Mutations in a nanobody designed against a VapC family toxin

Target, a type II toxin-antitoxin system VapC family toxin from Bacteroidota: MILLDTNILIEIIRKNGEIIRKCDDLGTSNLAISSITRYEFLLGSRDKKSFTDNLRFVGKFQTIPINEEIDMVFSHLCEKYALSHRPSIPDILIAATVLHHAYLLYTLNTRDFRFIPDIQFVI

Starting nanobody (VHH): QVQLVESGGGLVQPRGSLRLSCAASGFTSRNYLMSWYRQAPGKEREMVSTINTRYGVKNYSDSVKGRFTISRDNAKNTVYLHMNSLKPEDTAVYYCNARRGLQNPWGQGTQVTVSS

In silico complex, binder last:
């Protein structure tokens, strides 16, 4: 499984050919999003029409929920990196999801996650 | 290639105990989700327990919670399932699984039989 970050979803909506081709090459059945990414993307909607369109769009992806196991990894990452790197809560929840499930992460901002060991990125 | 070798299955009396082992080879990371699944005759394969090898986070199905314990020995790349208070309903083939990215290998399975 490959977890897509919000910036990947935005590029798909913008019809970025390189990103779309990469997703097709990886296999669409292998693509998922976190609950955090799902609602982060939906909250970016400008009005009811775009919210409805965006809801239909994100509905194409498997949504990975936050659960107790992910919360435990999230807590560990927060305790370890809070002061040294001051990471955002959404990013650490994404990282915890990827690490707990041992997924690949597909993001345009690998730099934001690089300080966390053992994350495997789509290149 | 990740390969998984299960052992420790057998015939046991009710309320007995067994320890299953899953020895992994070919790991390229410290971070795998390792799982025990089981399949009884005429039933779908079901999750029994999981452990993240990096963070040690464990999960159990409701049917085994309080009776089974999953553990790891990272030096040996081995995961154990300690099964206590065994019931006839625990009779199944037990499978080990390891997941990382697009890799999702399975072991061959080991038979556990709890007789009356």
């Amino acid at each position: 499984m490959i977890l897509l970050d919000t910036n990947i979803l935005i590029e798909i909506i913008r019809k970025n050919g390189e990103i779309i081709r990469k997703c097709d090459d990886l296999g669409t059945s292998n693509l998922a999003i976190s609950s955090i990414t799902r609602y982060e993307f939906l909250l970016g909607s400008r009005d009811k029409k775009s919210f409805t369109d965006n809801l239909r769009f994100v509905g194409k992806f498997q949504t990975i929920p936050i659960n107790e196991e992910i919360d435990m990894v999230f807590s560990h990452l927060c305790e370890k990196y809070a002061l040294s790197h001051r990471p955002s809560i959404p990013d650490i929840l994404i990282a915890a999801t990827v690490l707990h499930h041992a997924y690949l992460l597909y993001t345009l901002n690998t730099r934001d996650f690089r300080f966390i060991p053992d994350i495997q990125f789509v290149i | 290639q990740v390969q998984l070798v299960e052992s420790g299955g057998g015939l046991v009396q009710p309320r007995g105990s067994l320890r299953l082992s899953c020895a992994a080879s070919g790991f390229t990371s410290r971070n795998y989700l390792m799982s025990w699944y089981r399949q009884a005759p005429g039933k779908e394969r079901e999750m029994v327990s999981t452990i993240n090898t990096r963070y040690g986070v464990k999960n159990y199905s409701d049917s085994v919670k309080g009776r089974f314990t999953i553990s790891r020995d990272n030096a040996k790349n081995t995961v154990y399932l300690h099964m206590n208070s065994l019931k006839p309903e625990d009779t199944a083939v037990y499978y080990c699984n390891a997941r990382r990215g697009l890799q999702n290998p399975w072991g061959q399975g080991t038979q556990v039989t709890v007789s009356s």

The site on the target included helical residues E69, M72, V73, L99, H100 and H101, strand residue I2, and loop residues M1, A102, Y103, D118 and Q120. Both chains are numbered sequentially, without an antibody numbering scheme. All structures and binding changes were computed, and none was checked by experiment. Each round mutated the baseline, meaning the best design so far, and was compared with it.

Round 1. N31->I replaced a CDR1 asparagine that hydrogen-bonded to the backbone of target L99 and lay against target L99 and D118. In this variant, the predicted interaction with the target was weakened, and the starting design remained the baseline. The complex could not be modelled reliably. Isoleucine has no polar side-chain group, so loss of the hydrogen bond was a plausible cause.

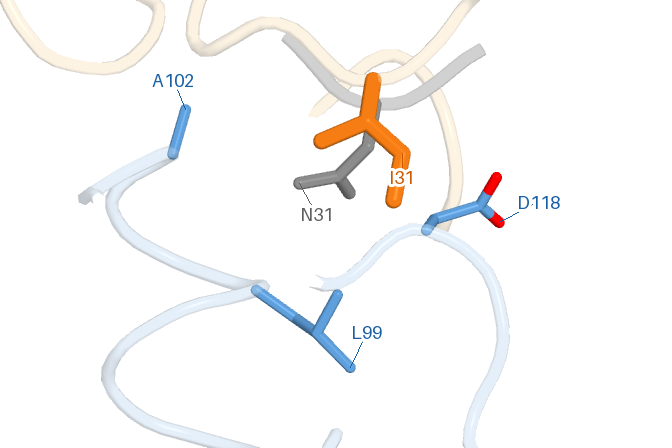
N31->I is shown near target L99, A102 and D118, with the old side chain gray, the new one orange and target residues blue. Throughout, dashed lines are the polar contacts of just the one model drawn; the text counts only contacts that most of the models share.

Round 2. R30->K/Y32->I changed two CDR1 residues: R30 formed a salt bridge with target D118, and Y32 grazed target A102. Next to the baseline, the variant was predicted to bind better, and both mutations were carried forward. K30 only brushed target D118, while I32 stayed in marginal contact with target A102. The salt bridge thus appeared dispensable, but the contacts did not explain the gain or show which mutation supplied it.

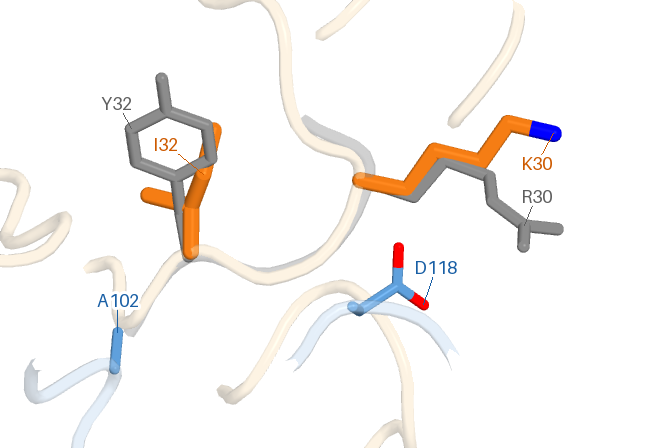
R30->K/Y32->I is shown with target A102 and D118.

Round 3. Y55->K/G101->L altered CDR2 and CDR3. Y55 rested on target V73, H76 and L99, and G101 made backbone-to-backbone hydrogen bonds with target M1 and A102. On this prediction, the pair would make binding much weaker, and it was discarded. No dependable binding geometry emerged. Lysine may have suited the largely nonpolar patch poorly, or leucine may have crowded the close backbone approach that glycine allows.

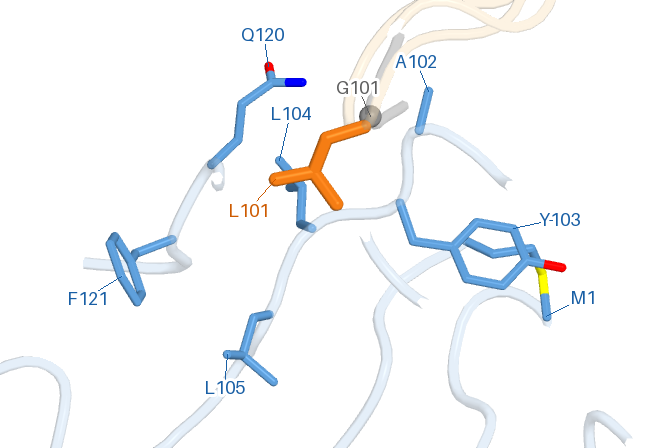
G101->L, with the variant laid onto the earlier design's pose, is shown near target M1, A102, Y103, L104 and Q120.

Round 4. S29->H/R99->L replaced a CDR1 serine at the fringe of target D118 and a CDR3 arginine that lay against target Y103 and hydrogen-bonded to the backbone of target H101. The pair was predicted to hinder binding and was not kept. H29 made no persistent contact, and L99 of the binder retained only the packing. Binder R54 gained packing against target D118, while binder R100 lost its packing against target Q120. The lost contacts may have mattered, but neither mutation could be blamed individually.

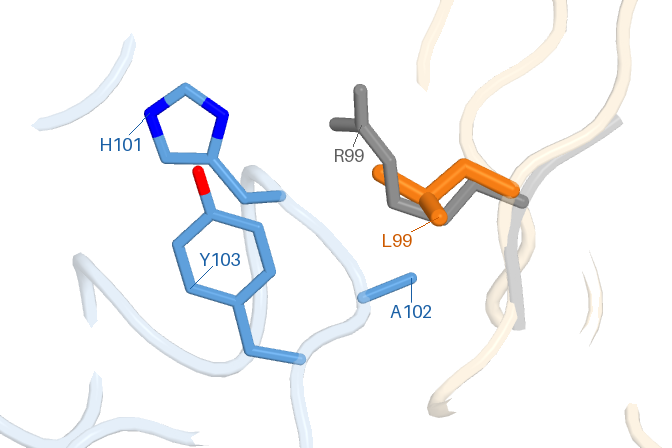
R99->L is shown with target H101, A102 and Y103.

Round 5. L33->V/G101->L shortened the CDR1 leucine that leaned on target H101 and replaced the glycine bonded to the backbone of target M1 and A102. The variant's predicted grip was far looser than before, and the baseline stood. Its position on the target was uncertain. G101->L had now appeared in two strongly unfavorable pairs, which cast suspicion on it, although valine might also have fallen short of target H101.

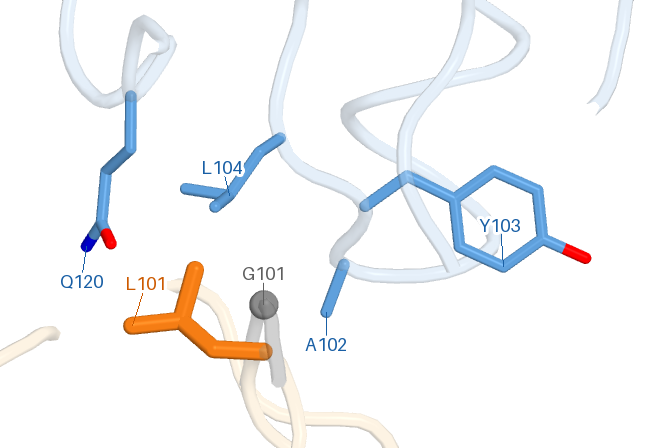
G101->L is shown with target A102, Y103, L104 and Q120.

Round 6. L33->N was evaluated alone, at the leucine contacting target H101. This binder was predicted to bind much more weakly than the baseline, so leucine stayed. No reliable complex was obtained. Asparagine is close to leucine in size but polar, which suggested that the face of the target histidine was best covered by a nonpolar side chain.

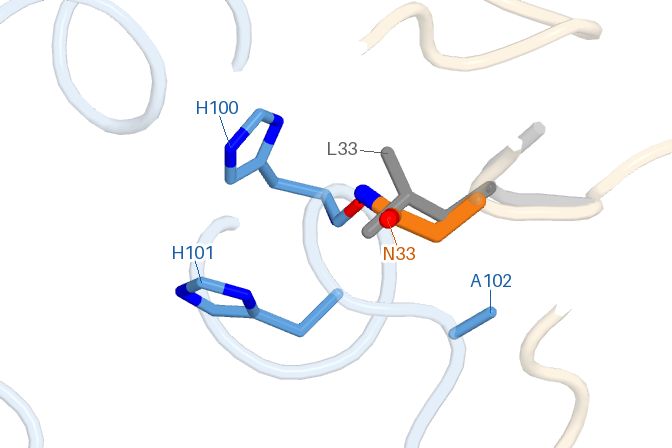
L33->N is shown with target H100, H101 and A102.

Round 7. Y55->V removed the aromatic ring lying across target V73, H76 and L99. The computed interaction with the target was greatly weakened, and the mutation was dropped. The nanobody could not be placed with confidence. Since valine is hydrophobic, nonpolar character alone seemed insufficient: the patch probably needed the reach and broad surface of tyrosine, which would also fit the result with lysine in round 3.

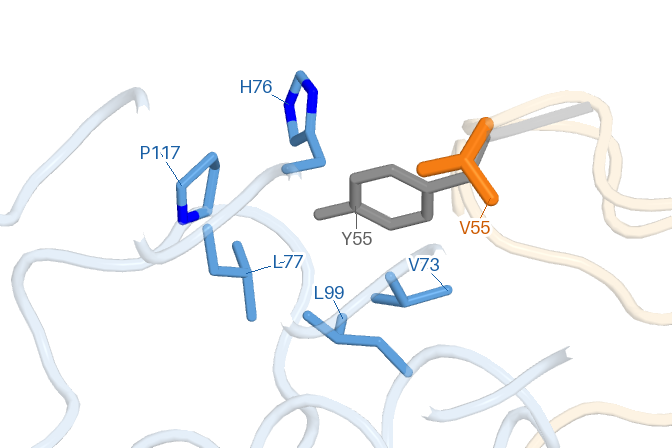
Y55->V, with the variant laid onto the earlier design's pose, is shown near target V73, H76, L77 and L99.

Round 8. N31->G/R100->E removed the asparagine bonded to the backbone of target L99 and reversed the charge of a CDR3 arginine that touched and hydrogen-bonded to target Q120. Relative to the baseline, the variant was predicted to bind far worse and was set aside. Its binding mode was unresolved. Glycine, like isoleucine, could not supply the side-chain hydrogen bond, and glutamate may have been repelled by target D118, but the two effects were not separated.

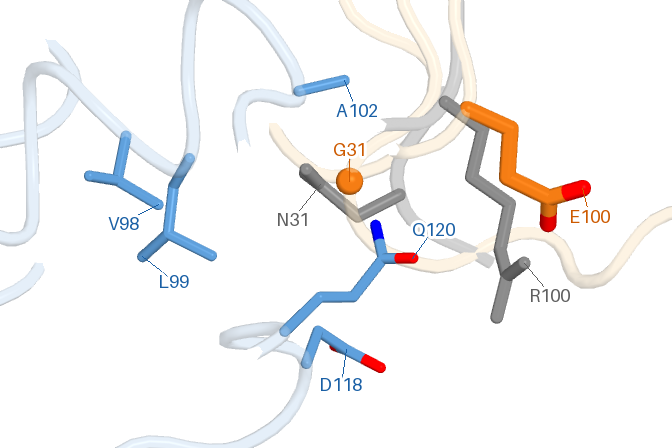
N31->G/R100->E, with the variant laid onto the earlier design's pose, is shown near target L99, A102, D118 and Q120.

Round 9. N59->R/R100->I changed a CDR2 asparagine resting against target E69 and the arginine bonded to target Q120. On this prediction, the pair would make binding stronger, and it entered the baseline. R59 still lay against target E69, I100 only skimmed target A102, and binder R99 lost its hydrogen bond to target H101. A positive charge beside the glutamate offered a plausible benefit, although neither mutation was tested alone. The arginine's bond to target Q120 appeared nonessential.

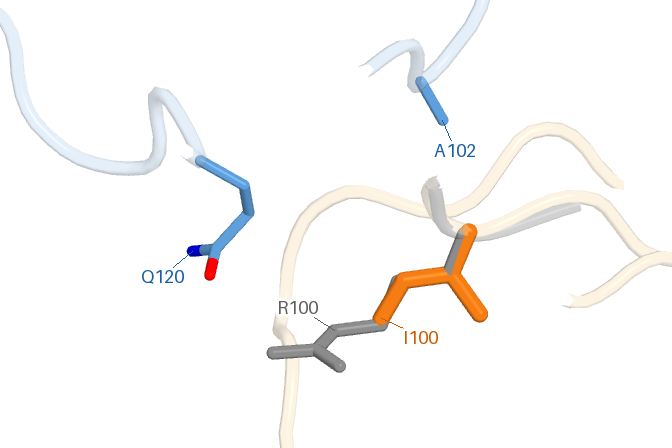
R100->I is shown with target A102 and Q120.

Round 10. K30->T replaced the lysine that made glancing contact with target D118. The mutation was predicted to be roughly binding-neutral, and lysine was retained. T30 was equally peripheral, while binder R54 gained packing and binder Y55 a hydrogen bond, both with target D118. Position 30 therefore seemed not to require a positive charge.

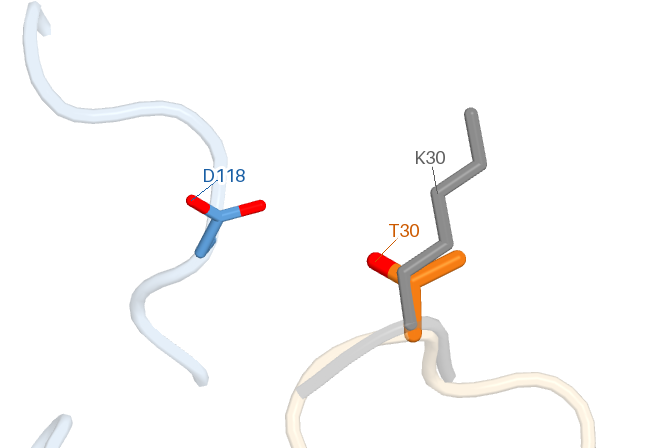
K30->T is shown with target D118.

Round 11. R54->N replaced a CDR2 arginine that formed a salt bridge with target D118 but also sat near the like charge of target K80. The variant's predicted grip was about as tight as before, leaving the baseline unchanged. N54 hydrogen-bonded to target D118, and binder R99 regained its bond to the backbone of target H101. Giving up the salt bridge may have been offset by these bonds and by relief of the repulsion.

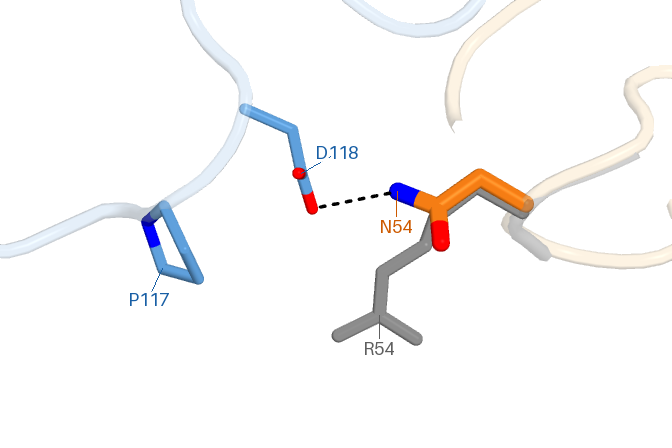
R54->N is shown with target P117 and D118.

Round 12. L33->Q/N52->H was evaluated next. L33 covered target H101, and N52 in CDR2 hydrogen-bonded to the backbone of target L99 and H100. This binder was expected to bind far more weakly than the baseline and was not adopted. The model gave no trustworthy arrangement. Glutamine put a polar group at position 33, as asparagine had in round 6, and the bulkier histidine may have disrupted the backbone bonds; either could have sufficed.

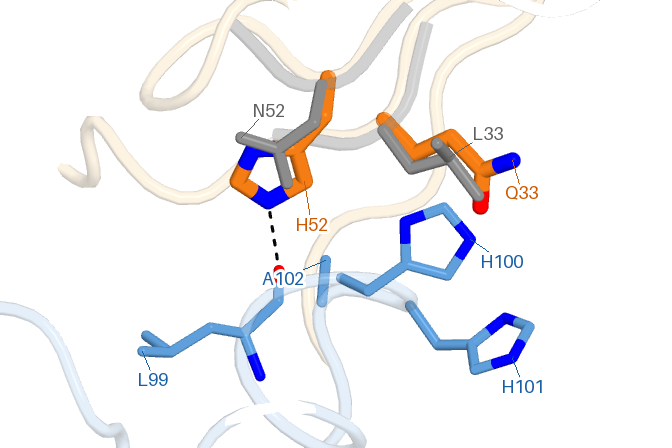
L33->Q/N52->H is shown with target L99, H100, H101 and A102.

Round 13. N52->D/R99->S changed the asparagine bonded to the backbone of target L99 and H100, and the arginine lying against target Y103. The predicted interaction was severely weakened, and neither mutation was kept. The complex was too uncertain for contacts to be assigned. Aspartate resembles asparagine in shape but cannot donate side-chain hydrogen bonds to backbone carbonyls, a possible cause that this pair alone could not establish.

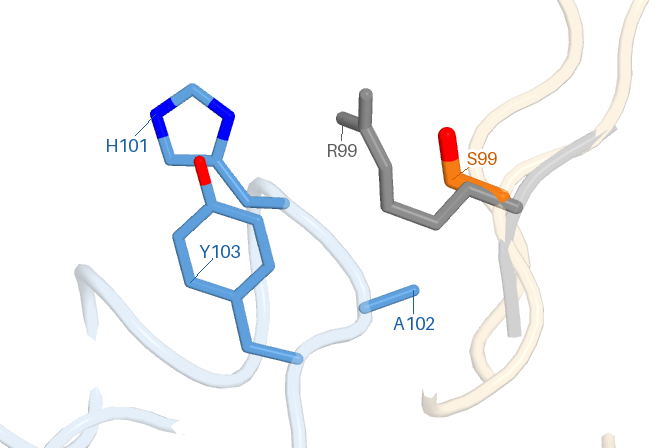
R99->S, with the variant laid onto the earlier design's pose, is shown near target H101, A102 and Y103.

Round 14. R99->S was tested by itself, again removing the arginine beside target Y103. The variant was predicted to bind about as well as the baseline, which was retained. S99 exchanged that packing for a hydrogen bond to the backbone of target H101. Binder R54 gained packing against target D118, and binder Y55 a hydrogen bond to it. Because serine was tolerated, N52->D was the likely source of the loss in round 13.

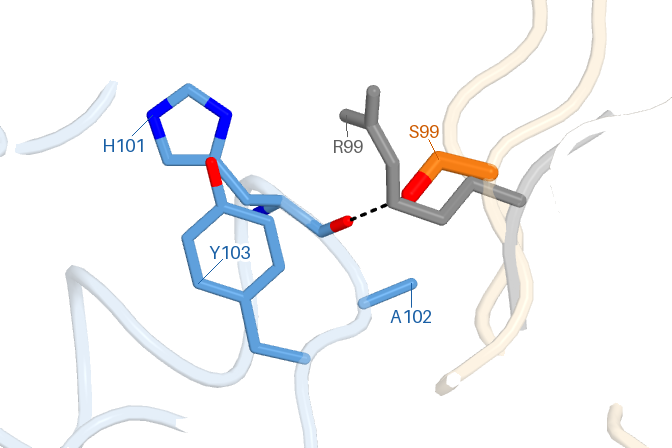
R99->S is shown with target H101, A102 and Y103.

Round 15. R99->Q placed an uncharged amide at the same position, where arginine contacted target Y103. On this prediction, the mutation would make binding stronger, and it was carried forward. Q99 preserved the contact, binder R54 gained packing against target D118, and binder N31 lost its packing against target L99. Glutamine may have combined useful traits, being uncharged unlike arginine, longer than serine and more polar than leucine, but the contacts did not clearly explain the gain.

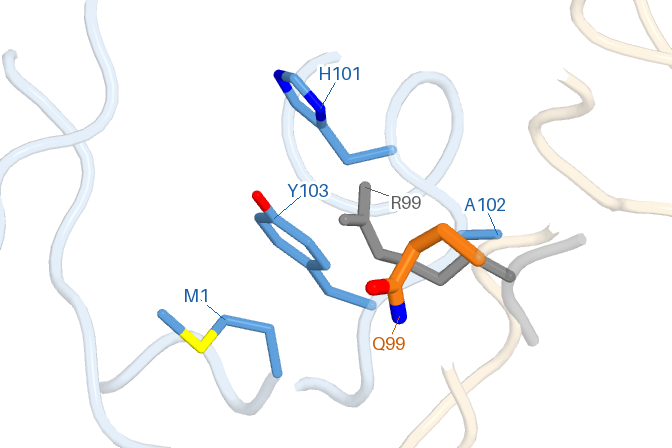
R99->Q is shown with target M1, H101, A102 and Y103.

Round 16. R54->W/Y55->D changed adjacent CDR2 residues. R54 lay against target D118 in a salt bridge, near target K80, while Y55 covered target V73 and L99 and hydrogen-bonded to target D118. The pair was predicted to hinder binding severely and was discarded. No credible docked structure resulted. Aspartate removed the ring and put a negative charge near target D118, consistent with the other losses at position 55, although tryptophan may also have contributed.

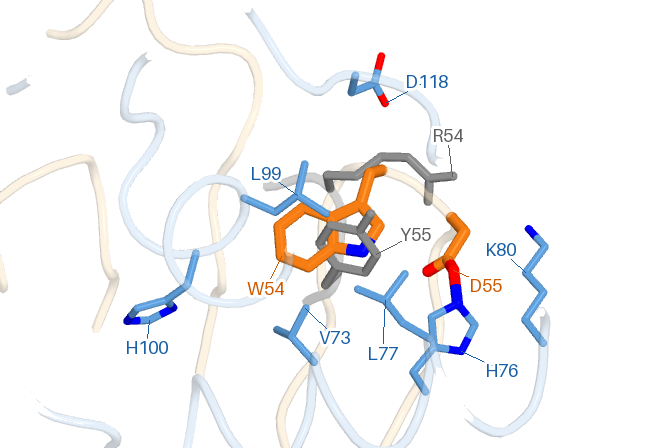
R54->W/Y55->D is shown with target V73, H76, K80, L99 and D118.

The best design came from round 15 and carried R30->K/Y32->I/N59->R/R99->Q/R100->I. It was predicted to bind far better than the starting nanobody, with a confidently modelled interface.

Final sequence: QVQLVESGGGLVQPRGSLRLSCAASGFTSKNILMSWYRQAPGKEREMVSTINTRYGVKRYSDSVKGRFTISRDNAKNTVYLHMNSLKPEDTAVYYCNAQIGLQNPWGQGTQVTVSS

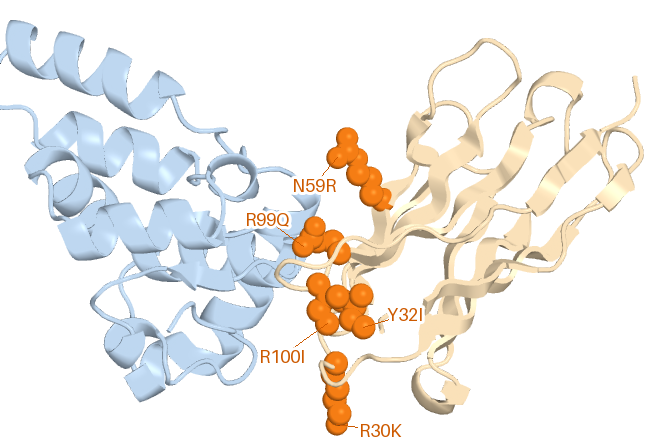
The whole final complex is shown with the target pale blue, the binder pale orange and side chains that differ from the start as orange spheres.

Overall, the predictions favored a binder that combined nonpolar packing with hydrogen bonds to the target's backbone. Single mutations supported a large aromatic at binder position 55 over target V73 and L99, leucine at 33 against target H101, and asparagine at 31 bonded to the backbone of target L99. Paired mutations less directly supported asparagine at 52, bonded to the backbone of target L99 and H100, and glycine at 101, beside target M1 and A102. Binder V57, against target E69 and M72, and binder L102, against target I2 and N30, added packing but were never varied.

Around this core, the predictions favored glutamine at binder position 99 against target Y103. They were also compatible with arginine at 59, which formed a salt bridge with target E69 in the final model, and with either arginine or asparagine at 54 facing target D118. Binder positions 30, 32 and 100 made only marginal contact in the improved designs. The changes to avoid, on these predictions, were small or charged residues at 55, polar residues at 33, loss of the amide at 31 or 52, and probably added bulk at 101.